Target, HPt domain-containing protein: MFNPNTIQQLKDDVGVDVLTQLMQVFLTESTKLVEQLTAKSVQQSEIERLAHSLKSCARSYGADQLADIAADIENAAKSSPELAIIESKISLLSEVHKKTLNSLPKLN

Starting nanobody binder, numbered sequentially along the chain: EVQLVESGGGLVKPGGSLRLSCAASGFFAHQWVEFWFRQAPGKEREFVSAIWPVKDFYYADSVKGRFTISRDNAKNSLYLQMNSLRAEDTAVYYCVTVMKVKTFTGVYWGQGTLVTVSS

Predicted structure:
């Protein structure tokens, strides 16, 4: 879900046309990062970096639920090498991302 | 103070090349998504290219294969290498950052640099 205050700030700043273009780039990048994190081939050494990037980009666009789960994955990768804990956090990621994508029509 | 300053625009013949630069100050460009947008006379602003902190690159279909976005972290600068230029590329080009400062997300624009592609 998108933070309505953040979306309104962006609309007021750049208008709907530019905001739409910014959002398309964000969604493409966030989808790529989610696909990389959920891939069976993901290297454990990459998880912290990918999760950090997803957290930062999601937070900037007001996708706070997505940013929160990305932060949990990042923290798990930093502090616990136990793969099962990291995987349980990642398993939530696809659902939260899907909910975030589905909320886009409500921005208009 | 957040500032973006573009340079490198000019007059070039079709098929030529230009390299645009954007000097960022007041923030670290590698921490945020950076864009090039352009506005042709009488048209709306349109997306050209983006670079993300993880060095993922995005291009409008109209510029794929001809334009290359890059970033130099040491100089805190963004670049757009434009090759095989066409008359349709004539526009003011803007460097743009989307950045969250505390509770607010802002979109910061440079002043623009004019690129004219003409025979």
């Amino acid at each position: 879900m998108f933070n309505p205050n953040t979306i309104q700030q962006l609309k007021d700043d750049v208008g709907v046309d530019v905001l739409t273009q910014l959002m398309q780039v964000f969604l493409t990048e966030s989808t790529k990062l989610v696909e990389q994190l959920t891939a069976k081939s993901v290297q454990q050494s990459e998880i912290e970096r990918l999760a950090h990037s997803l957290k930062s980009c999601a937070r900037s666009y007001g996708a706070d639920q997505l940013a929160d789960i990305a932060a949990d994955i990042e923290n798990a990768a930093k502090s616990s090498p136990e793969l099962a804990i990291i995987e349980s956090k990642i398993s939530l990621l696809s659902e939260v991302h899907k909910k975030t994508l589905n909320s886009l029509p409500k921005l208009n | 103070e957040v500032q973006l300053v573009e340079s490198g625009g000019g007059l070039v013949k079709p098929g030529g090349s230009l390299r645009l630069s954007c000097a960022a100050s007041g923030f670290f460009a590698h921490q945020w998504v950076e864009f090039w947008f352009r506005q042709a006379p009488g048209k709306e602003r349109e997306f050209v290219s983006a670079i993300w902190p993880v060095k993922d690159f995005y291009y409008a279909d109209s510029v794929k294969g001809r334009f290359t976005i890059s970033r130099d972290n040491a100089k805190n600068s963004l670049y757009l290498q434009m090759n095989s230029l066409r008359a349709e590329d004539t526009a003011v080009y803007y460097c743009v950052t989307v950045m969250k400062v505390k509770t607010f997300t802002g979109v910061y624009w440079g002043q623009g640099t004019l690129v004219t592609v003409s025979s």

All structures and binding outcomes here are computed predictions, untested by experiment.

## Mutant 1

Up, down or flat: where does predicted binding go after the binder substitution Val98Leu?

Result: Up, and this mutant replaces the starting design as the baseline. In CDR3, Val98 touches target Leu22 and Tyr61, whereas leucine touches Ser60 and Tyr61. Binder Trp32 and Val33 also reach target Ser60, and binder Trp52 gains Tyr61, though some contacts elsewhere lapse. The longer side chain may seat the binder better on this patch.

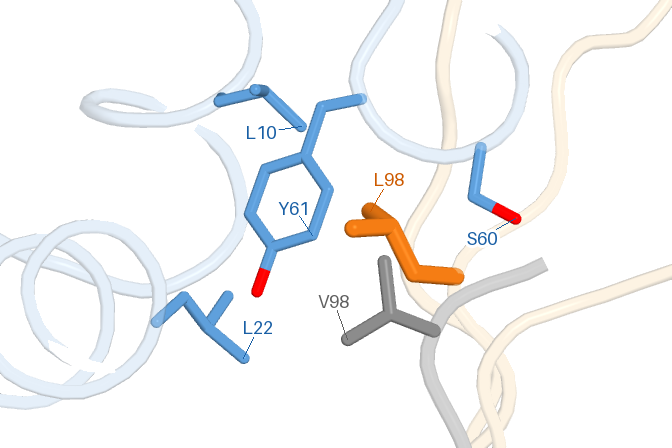
Val98Leu, with the old side chain in gray, the new one in orange, and target Leu10, Leu22, Ser60 and Tyr61 in blue. Here and below, any dashes link polar atoms that lie close in one sampled model; a bond that most other predictions lack is treated as absent in the text.

## Mutant 2

Does Leu98Gln make the binder bind the target better?

Result: No, predicted binding stays about the same, and leucine stays. Glutamine loses target Ser60 but still rests against Tyr61 and adds a hydrogen bond to it. Both residues are longer than valine, suggesting that reach matters more here than hydrophobicity.

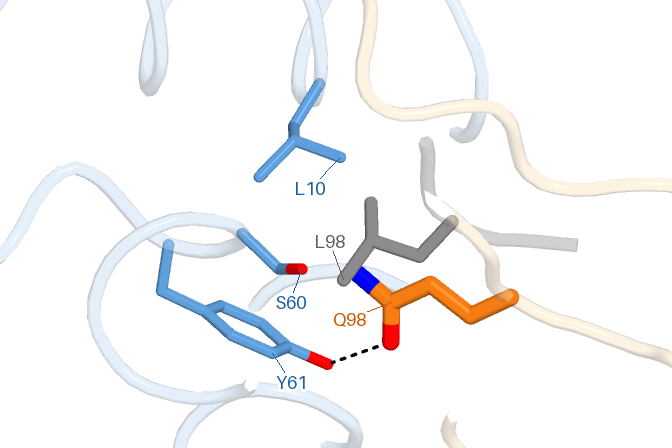
Leu98Gln beside target Leu10, Ser60 and Tyr61.

## Mutant 3

What happens to binding in the Trp52Gly mutant?

Result: It is predicted to fall sharply. This CDR2 tryptophan spans target Val25, Glu29, Cys57 and Tyr61, while glycine only grazes Glu29. Removing the broad ring probably leaves a central part of the interface unfilled.

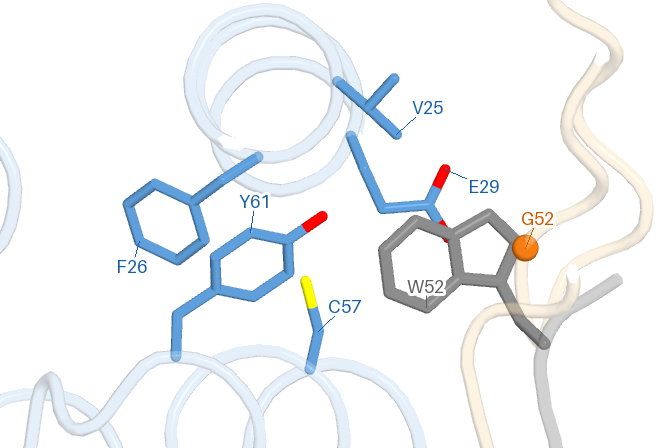
Trp52Gly with target Val25, Phe26, Glu29, Cys57 and Tyr61.

## Mutant 4

Would Trp52Phe/Thr105Leu/Gly106Ile bind better or worse than the baseline?

Result: Far worse, by prediction. In the baseline, Trp52 covers its patch around target Cys57, while in CDR3 Thr105 rests on target Leu10 and Gly106 brushes it. The mutant cannot be placed reliably on the target, so its contacts are unknown and no single substitution can be blamed.

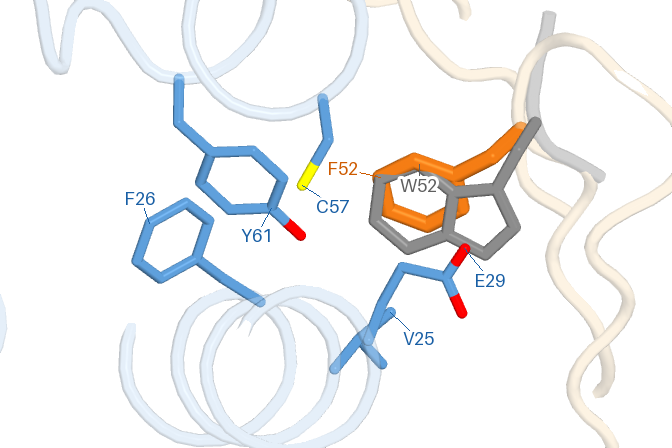
Trp52Phe, with the mutant laid onto the baseline's pose, near target Val25, Phe26, Glu29, Cys57 and Tyr61.

## Mutant 5

Does Tyr58Asn leave binding intact?

Result: Yes, and it improves predicted binding, making this the new baseline. In CDR2, tyrosine lies against target Thr28, and the smaller asparagine meets Val25 instead. A compact polar group may fit beside this helix more easily, though the exchange of contacts alone does not explain the gain.

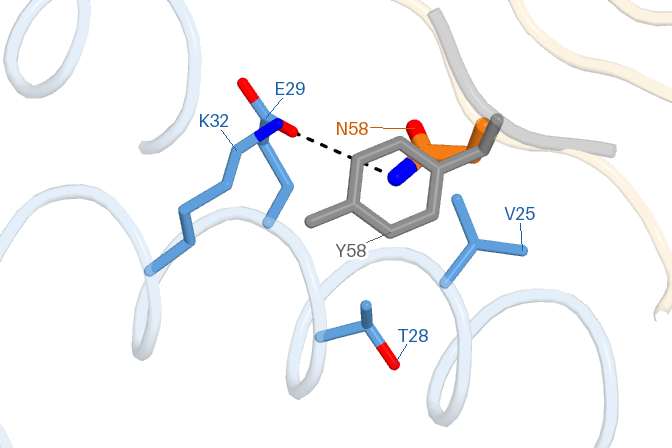
Tyr58Asn beside target Val25, Thr28, Glu29 and Lys32.

## Mutant 6

Would Asn58Phe be a step backward for this binder?

Result: Yes, predicted binding worsens, so asparagine stays. Phenylalanine keeps target Val25 and adds Thr28, yet the extra contact does not pay. With both tyrosine and phenylalanine trailing asparagine, an aromatic ring seems ill suited to this spot.

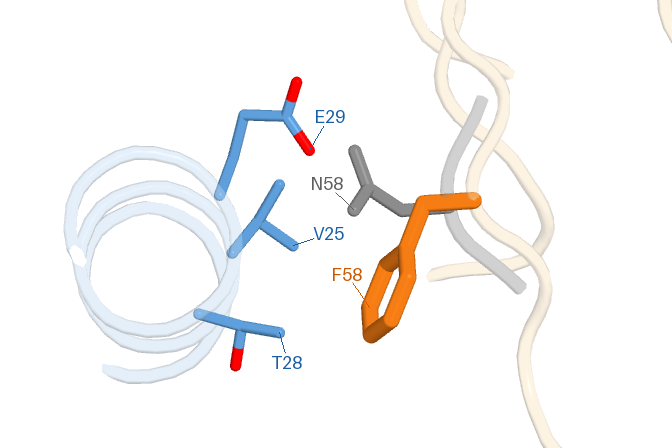
Asn58Phe beside target Val25, Thr28 and Glu29.

## Mutant 7

Is predicted binding up, down or flat after Trp52Gly/Met99Ile/Phe104Arg?

Result: Down. Binder position 52 loses target Cys57 and Tyr61 and scarcely reaches Glu29. In CDR3, Ile99 skims target Ser60 where methionine had no lasting contact, and Arg104 lies on target Gln9 as phenylalanine did. Trp52Gly is the likely culprit given its effect alone, but the other contributions cannot be separated.

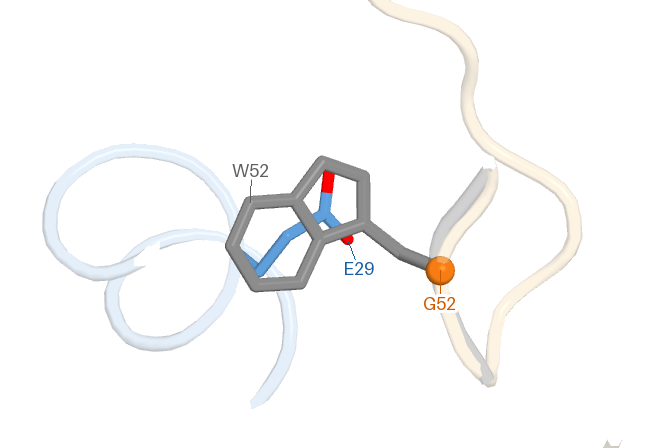
Trp52Gly near target Glu29, with the old binder laid onto the new pose.

## Mutant 8

Does Phe104Tyr improve the binder's hold on the target?

Result: No, computed binding is about the same, and the baseline stands. Either ring rests against target Gln9, and tyrosine adds a hydrogen bond to target Asp13. That bond may do little more than replace bonds to water.

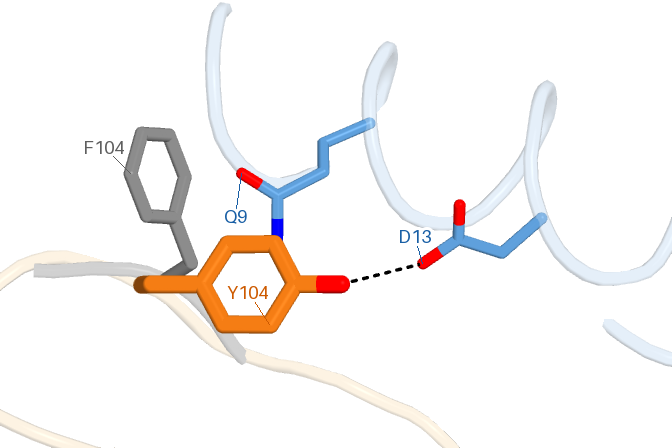
Phe104Tyr with target Gln9 and Asp13.

## Mutant 9

What becomes of binding with Asp56Tyr?

Result: It is expected to drop steeply. Asp56 in CDR2 forms a salt bridge with target Lys32, despite sitting near the like-charged Glu29. Tyrosine contacts target Lys32 and Leu33 and hydrogen-bonds to Gln36, while binder Trp52 loses target Tyr61. The lost charge pair, or a shift forced by the bulkier ring, may outweigh the new contacts.

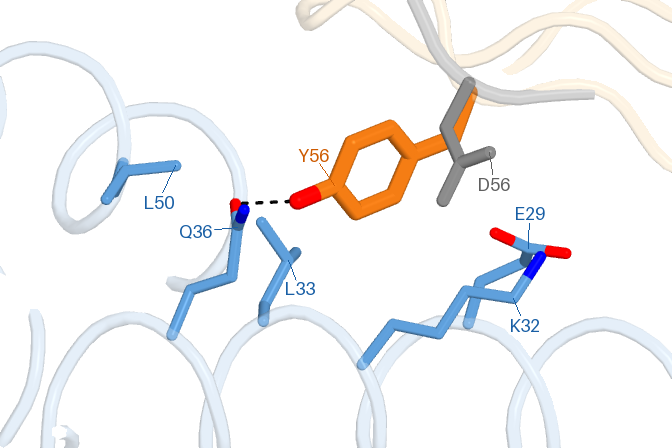
Asp56Tyr near target Glu29, Lys32, Leu33, Gln36 and Leu50, with the old binder laid onto the new pose.

## Mutant 10

Would the Gly106Tyr mutant bind better or worse than the baseline?

Result: Neither; the prediction is about the same, and glycine is kept. Glycine grazes target Leu10 and Asp13, and tyrosine only skims Gln9 and Asp13. This CDR3 position apparently has room for a ring but offers it little to grip.

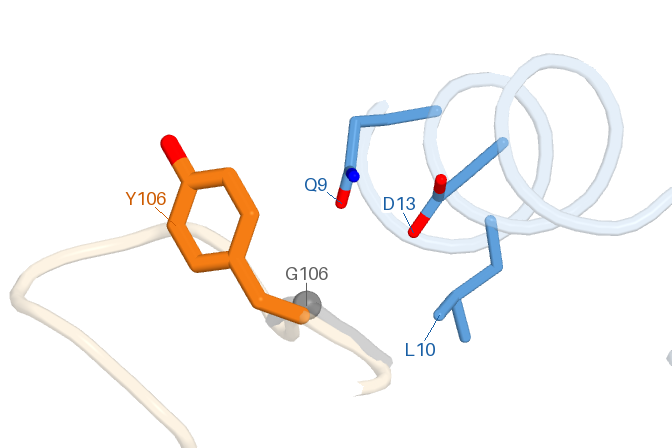
Gly106Tyr beside target Gln9, Leu10 and Asp13.

## Mutant 11

Does Val107Tyr leave binding intact?

Result: No, it severely impairs predicted binding. Val107 in CDR3 nestles against target Val14, and with tyrosine no trustworthy arrangement of the complex emerges. The ring is plausibly too large for this hydrophobic site.

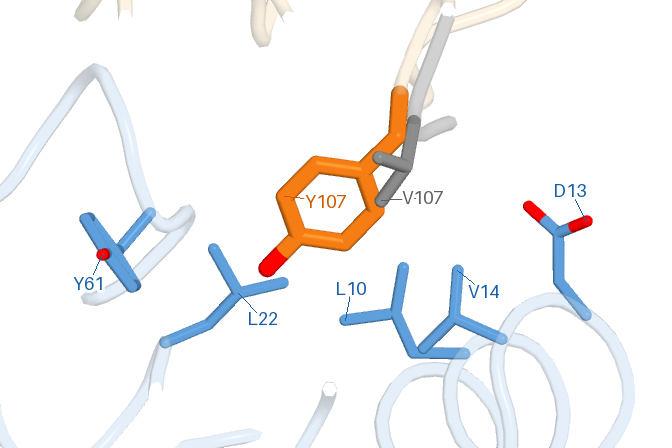
Val107Tyr, with the mutant laid onto the baseline's pose, near target Leu10, Asp13, Val14, Leu22 and Tyr61.

## Mutant 12

Would Phe35Val set this binder back?

Result: Yes, modelled binding worsens greatly. Phe35 in CDR1 presses against target Leu22 and Val25, whereas valine makes no stable contact. Binder Trp52 also loses target Tyr61. Valine is hydrophobic too, but appears too short to reach this helix.

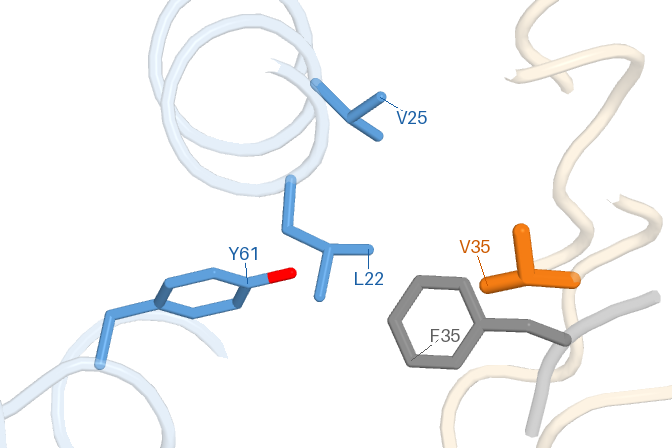
Phe35Val with target Leu22, Val25 and Tyr61.

## Mutant 13

Up, down or flat: how does predicted binding move with Phe57Thr/Lys100His/Thr105Ser?

Result: Up, and all three substitutions enter the baseline. In CDR2, Thr57 brushes target Lys32, where phenylalanine had no lasting contact. In CDR3, His100 trades lysine's salt bridge with target Asp64 for packing against Tyr61 and Gly62. Ser105 keeps target Leu10 and adds a backbone hydrogen bond to Gln9, and binder Trp52 gains target Phe26. A closer fit around Tyr61 may help, but the credit belongs to the set.

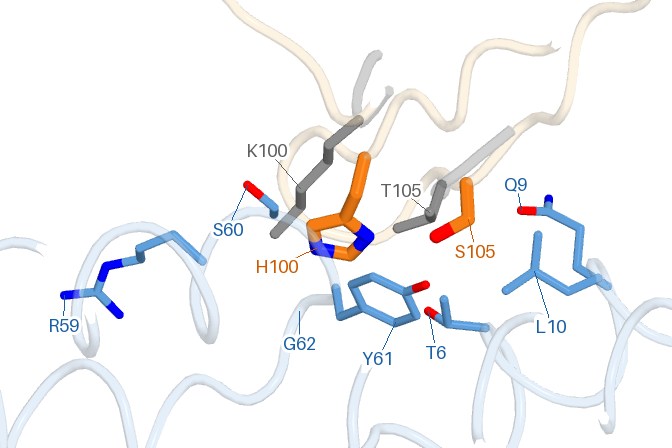
Thr105Ser and Lys100His with target Thr6, Gln9, Leu10, Arg59, Ser60, Tyr61 and Gly62.

## Mutant 14

Does Pro53Ser make the binder bind better?

Result: No, it is predicted to bind far worse. Pro53 in CDR2 only grazes target Ser56 and Ser60, and serine hardly reaches Arg49. However, binder Trp52, Val54 and Asp56 lose their packing against target Phe26, Ser53 and Glu29, respectively. Proline's rigid backbone probably holds these neighbors in position.

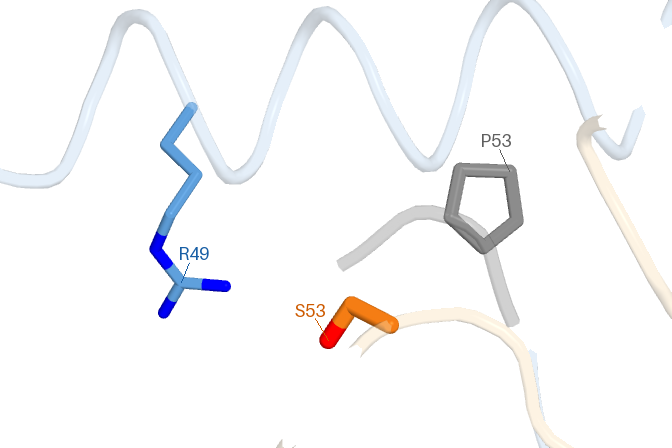
Pro53Ser near target Arg49, with the old binder laid onto the new pose.

## Mutant 15

What happens to binding in the Val107Leu mutant?

Result: It is predicted to go down a long way. Leucine keeps target Val14 and reaches Leu22, but the backbone hydrogen bond to Asp13 disappears. Binder His100 also slips from target Tyr61 and Gly62 to Arg59 and Ser60. Together with Val107Tyr, this suggests that even modest extra bulk here displaces CDR3.

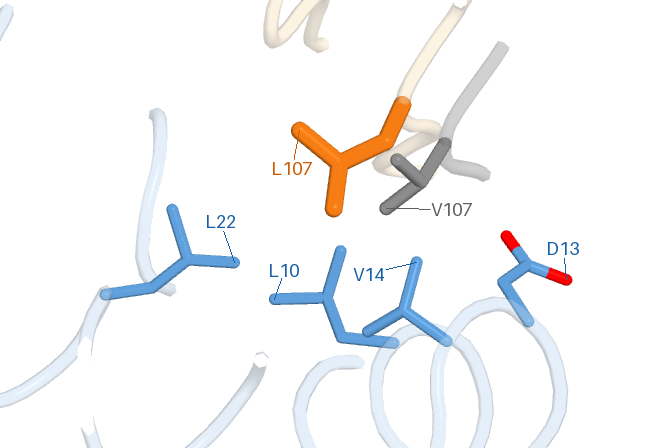
Val107Leu beside target Leu10, Asp13, Val14 and Leu22.

## Mutant 16

Would Pro53Thr bind better or worse than the baseline?

Result: Much worse, as modelled. Threonine loses proline's faint contact with target Ser56 and Ser60. Binder Trp52 leaves target Phe26, binder His100 leaves target Tyr61, and binder Asn58 loses the hydrogen bond it makes to target Glu29 in this baseline. As with serine, a change in loop shape is the likely cause.

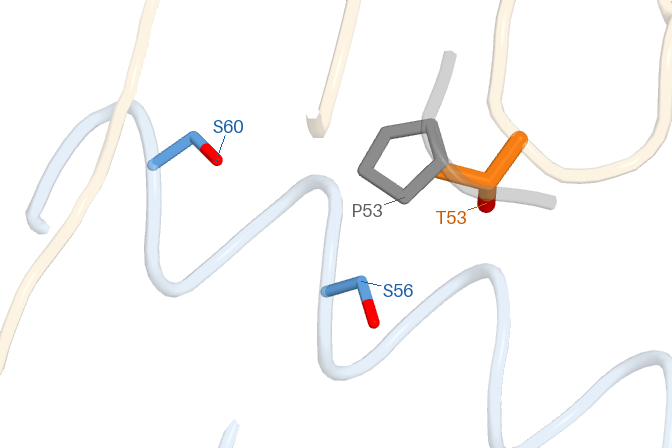
Pro53Thr with target Ser56 and Ser60.

## Mutant 17

Does Phe35Tyr/Asp56Thr/Ser105Phe leave binding intact?

Result: No, predicted binding suffers badly. Tyr35 keeps target Leu22 and hydrogen-bonds to Tyr61 but loses Val25. Thr56 gives up the salt bridge to target Lys32, and Phe105 lies against target Thr6 and Gln9 instead of Leu10. Binder Trp52 and His100 both leave target Tyr61. Any of the three substitutions could contribute.

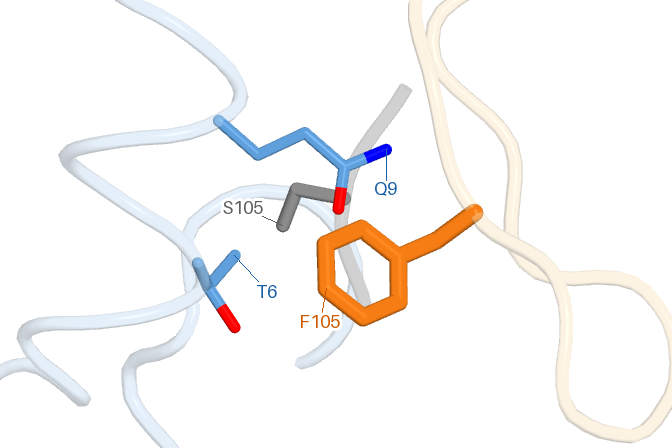
Ser105Phe near target Thr6 and Gln9, with the old binder laid onto the new pose.

## Mutant 18

Would Trp52Gly/Asp56Val/Thr103Gly be a step backward?

Result: Yes, a large one in computed binding. Gly52 gives up tryptophan's broad contact patch. Val56 touches target Glu29 and Lys32 but cannot form a salt bridge, and Gly103 in CDR3 loses a backbone hydrogen bond to target Thr6. The outcome agrees with Trp52Gly alone, leaving the cost of the other two uncertain.

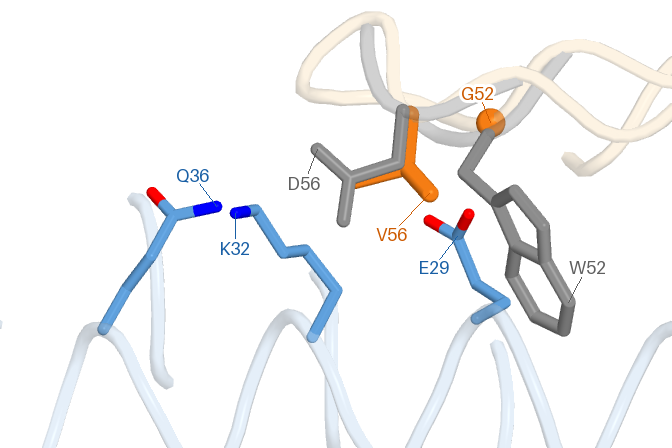
Trp52Gly and Asp56Val near target Glu29, Lys32 and Gln36, with the old binder laid onto the new pose.

## Mutant 19

Is predicted binding up, down or flat after Pro53Ser/Asn58Ile/His100Asn?

Result: Far down. Binder Ser53 skims target Ser53 in place of Ser56 and Ser60. Ile58 exchanges the hydrogen bond to target Glu29 for contact with Thr28, and Asn100 leaves target Tyr61 and Gly62 to hydrogen-bond with the backbone of Arg59. Pro53Ser is very costly by itself, so this says little about its companions.

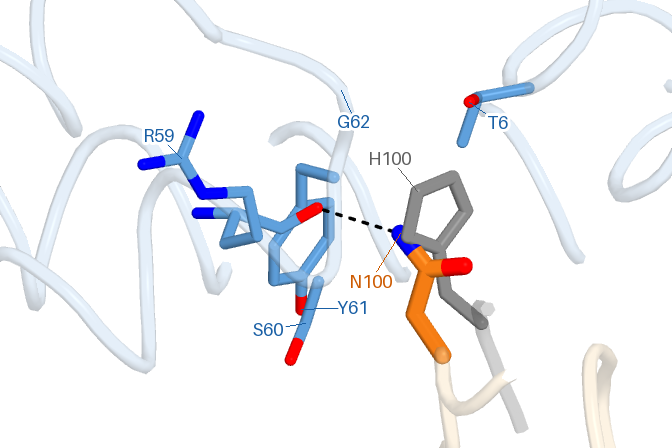
His100Asn with target Thr6, Arg59, Ser60, Tyr61 and Gly62.

## What the target wants

The best design is mutant 13, which carries Phe57Thr/Tyr58Asn/Val98Leu/Lys100His/Thr105Ser relative to the start. It is predicted to bind far better than the starting design, with a confidently modelled interface.

Final sequence: EVQLVESGGGLVKPGGSLRLSCAASGFFAHQWVEFWFRQAPGKEREFVSAIWPVKDTNYADSVKGRFTISRDNAKNSLYLQMNSLRAEDTAVYYCVTLMHVKTFSGVYWGQGTLVTVSS

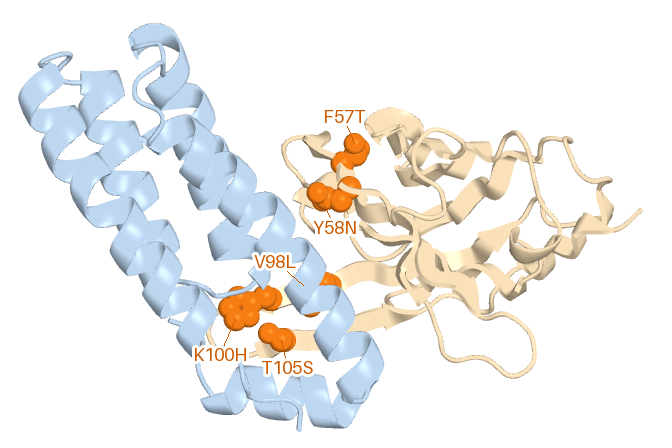
The whole final complex, with the target in pale blue, the binder in pale orange and the side chains that differ from the start as orange spheres.

The predictions favor large aromatic side chains at two binder positions: Phe35 against target Leu22 and Val25, and Trp52 across target Val25, Phe26, Glu29, Cys57, Ser60 and Tyr61. The binder's framework residues Phe37, Phe47 and Trp109 extend this surface along the target helix from Val18 to Val25, though they are never varied. In CDR2, the preference is for rigid Pro53, negatively charged Asp56 opposite target Lys32, and compact, polar Asn58 near target Glu29.

In CDR3, the predictions favor a side chain longer than valine at 98, reaching target Tyr61, and a small hydrophobic valine at 107 against target Val14. Binder His100 and Ser105 are supported only as a set with Thr57, while positions 104 and 106 accept tyrosine without gain.

The changes to avoid, by these predictions, are stripping the rings from binder positions 35 and 52, replacing Pro53, enlarging Val107, and putting aromatic rings at 56 or 58. An added contact or hydrogen bond is not enough by itself, particularly when it pulls the binder away from target Tyr61.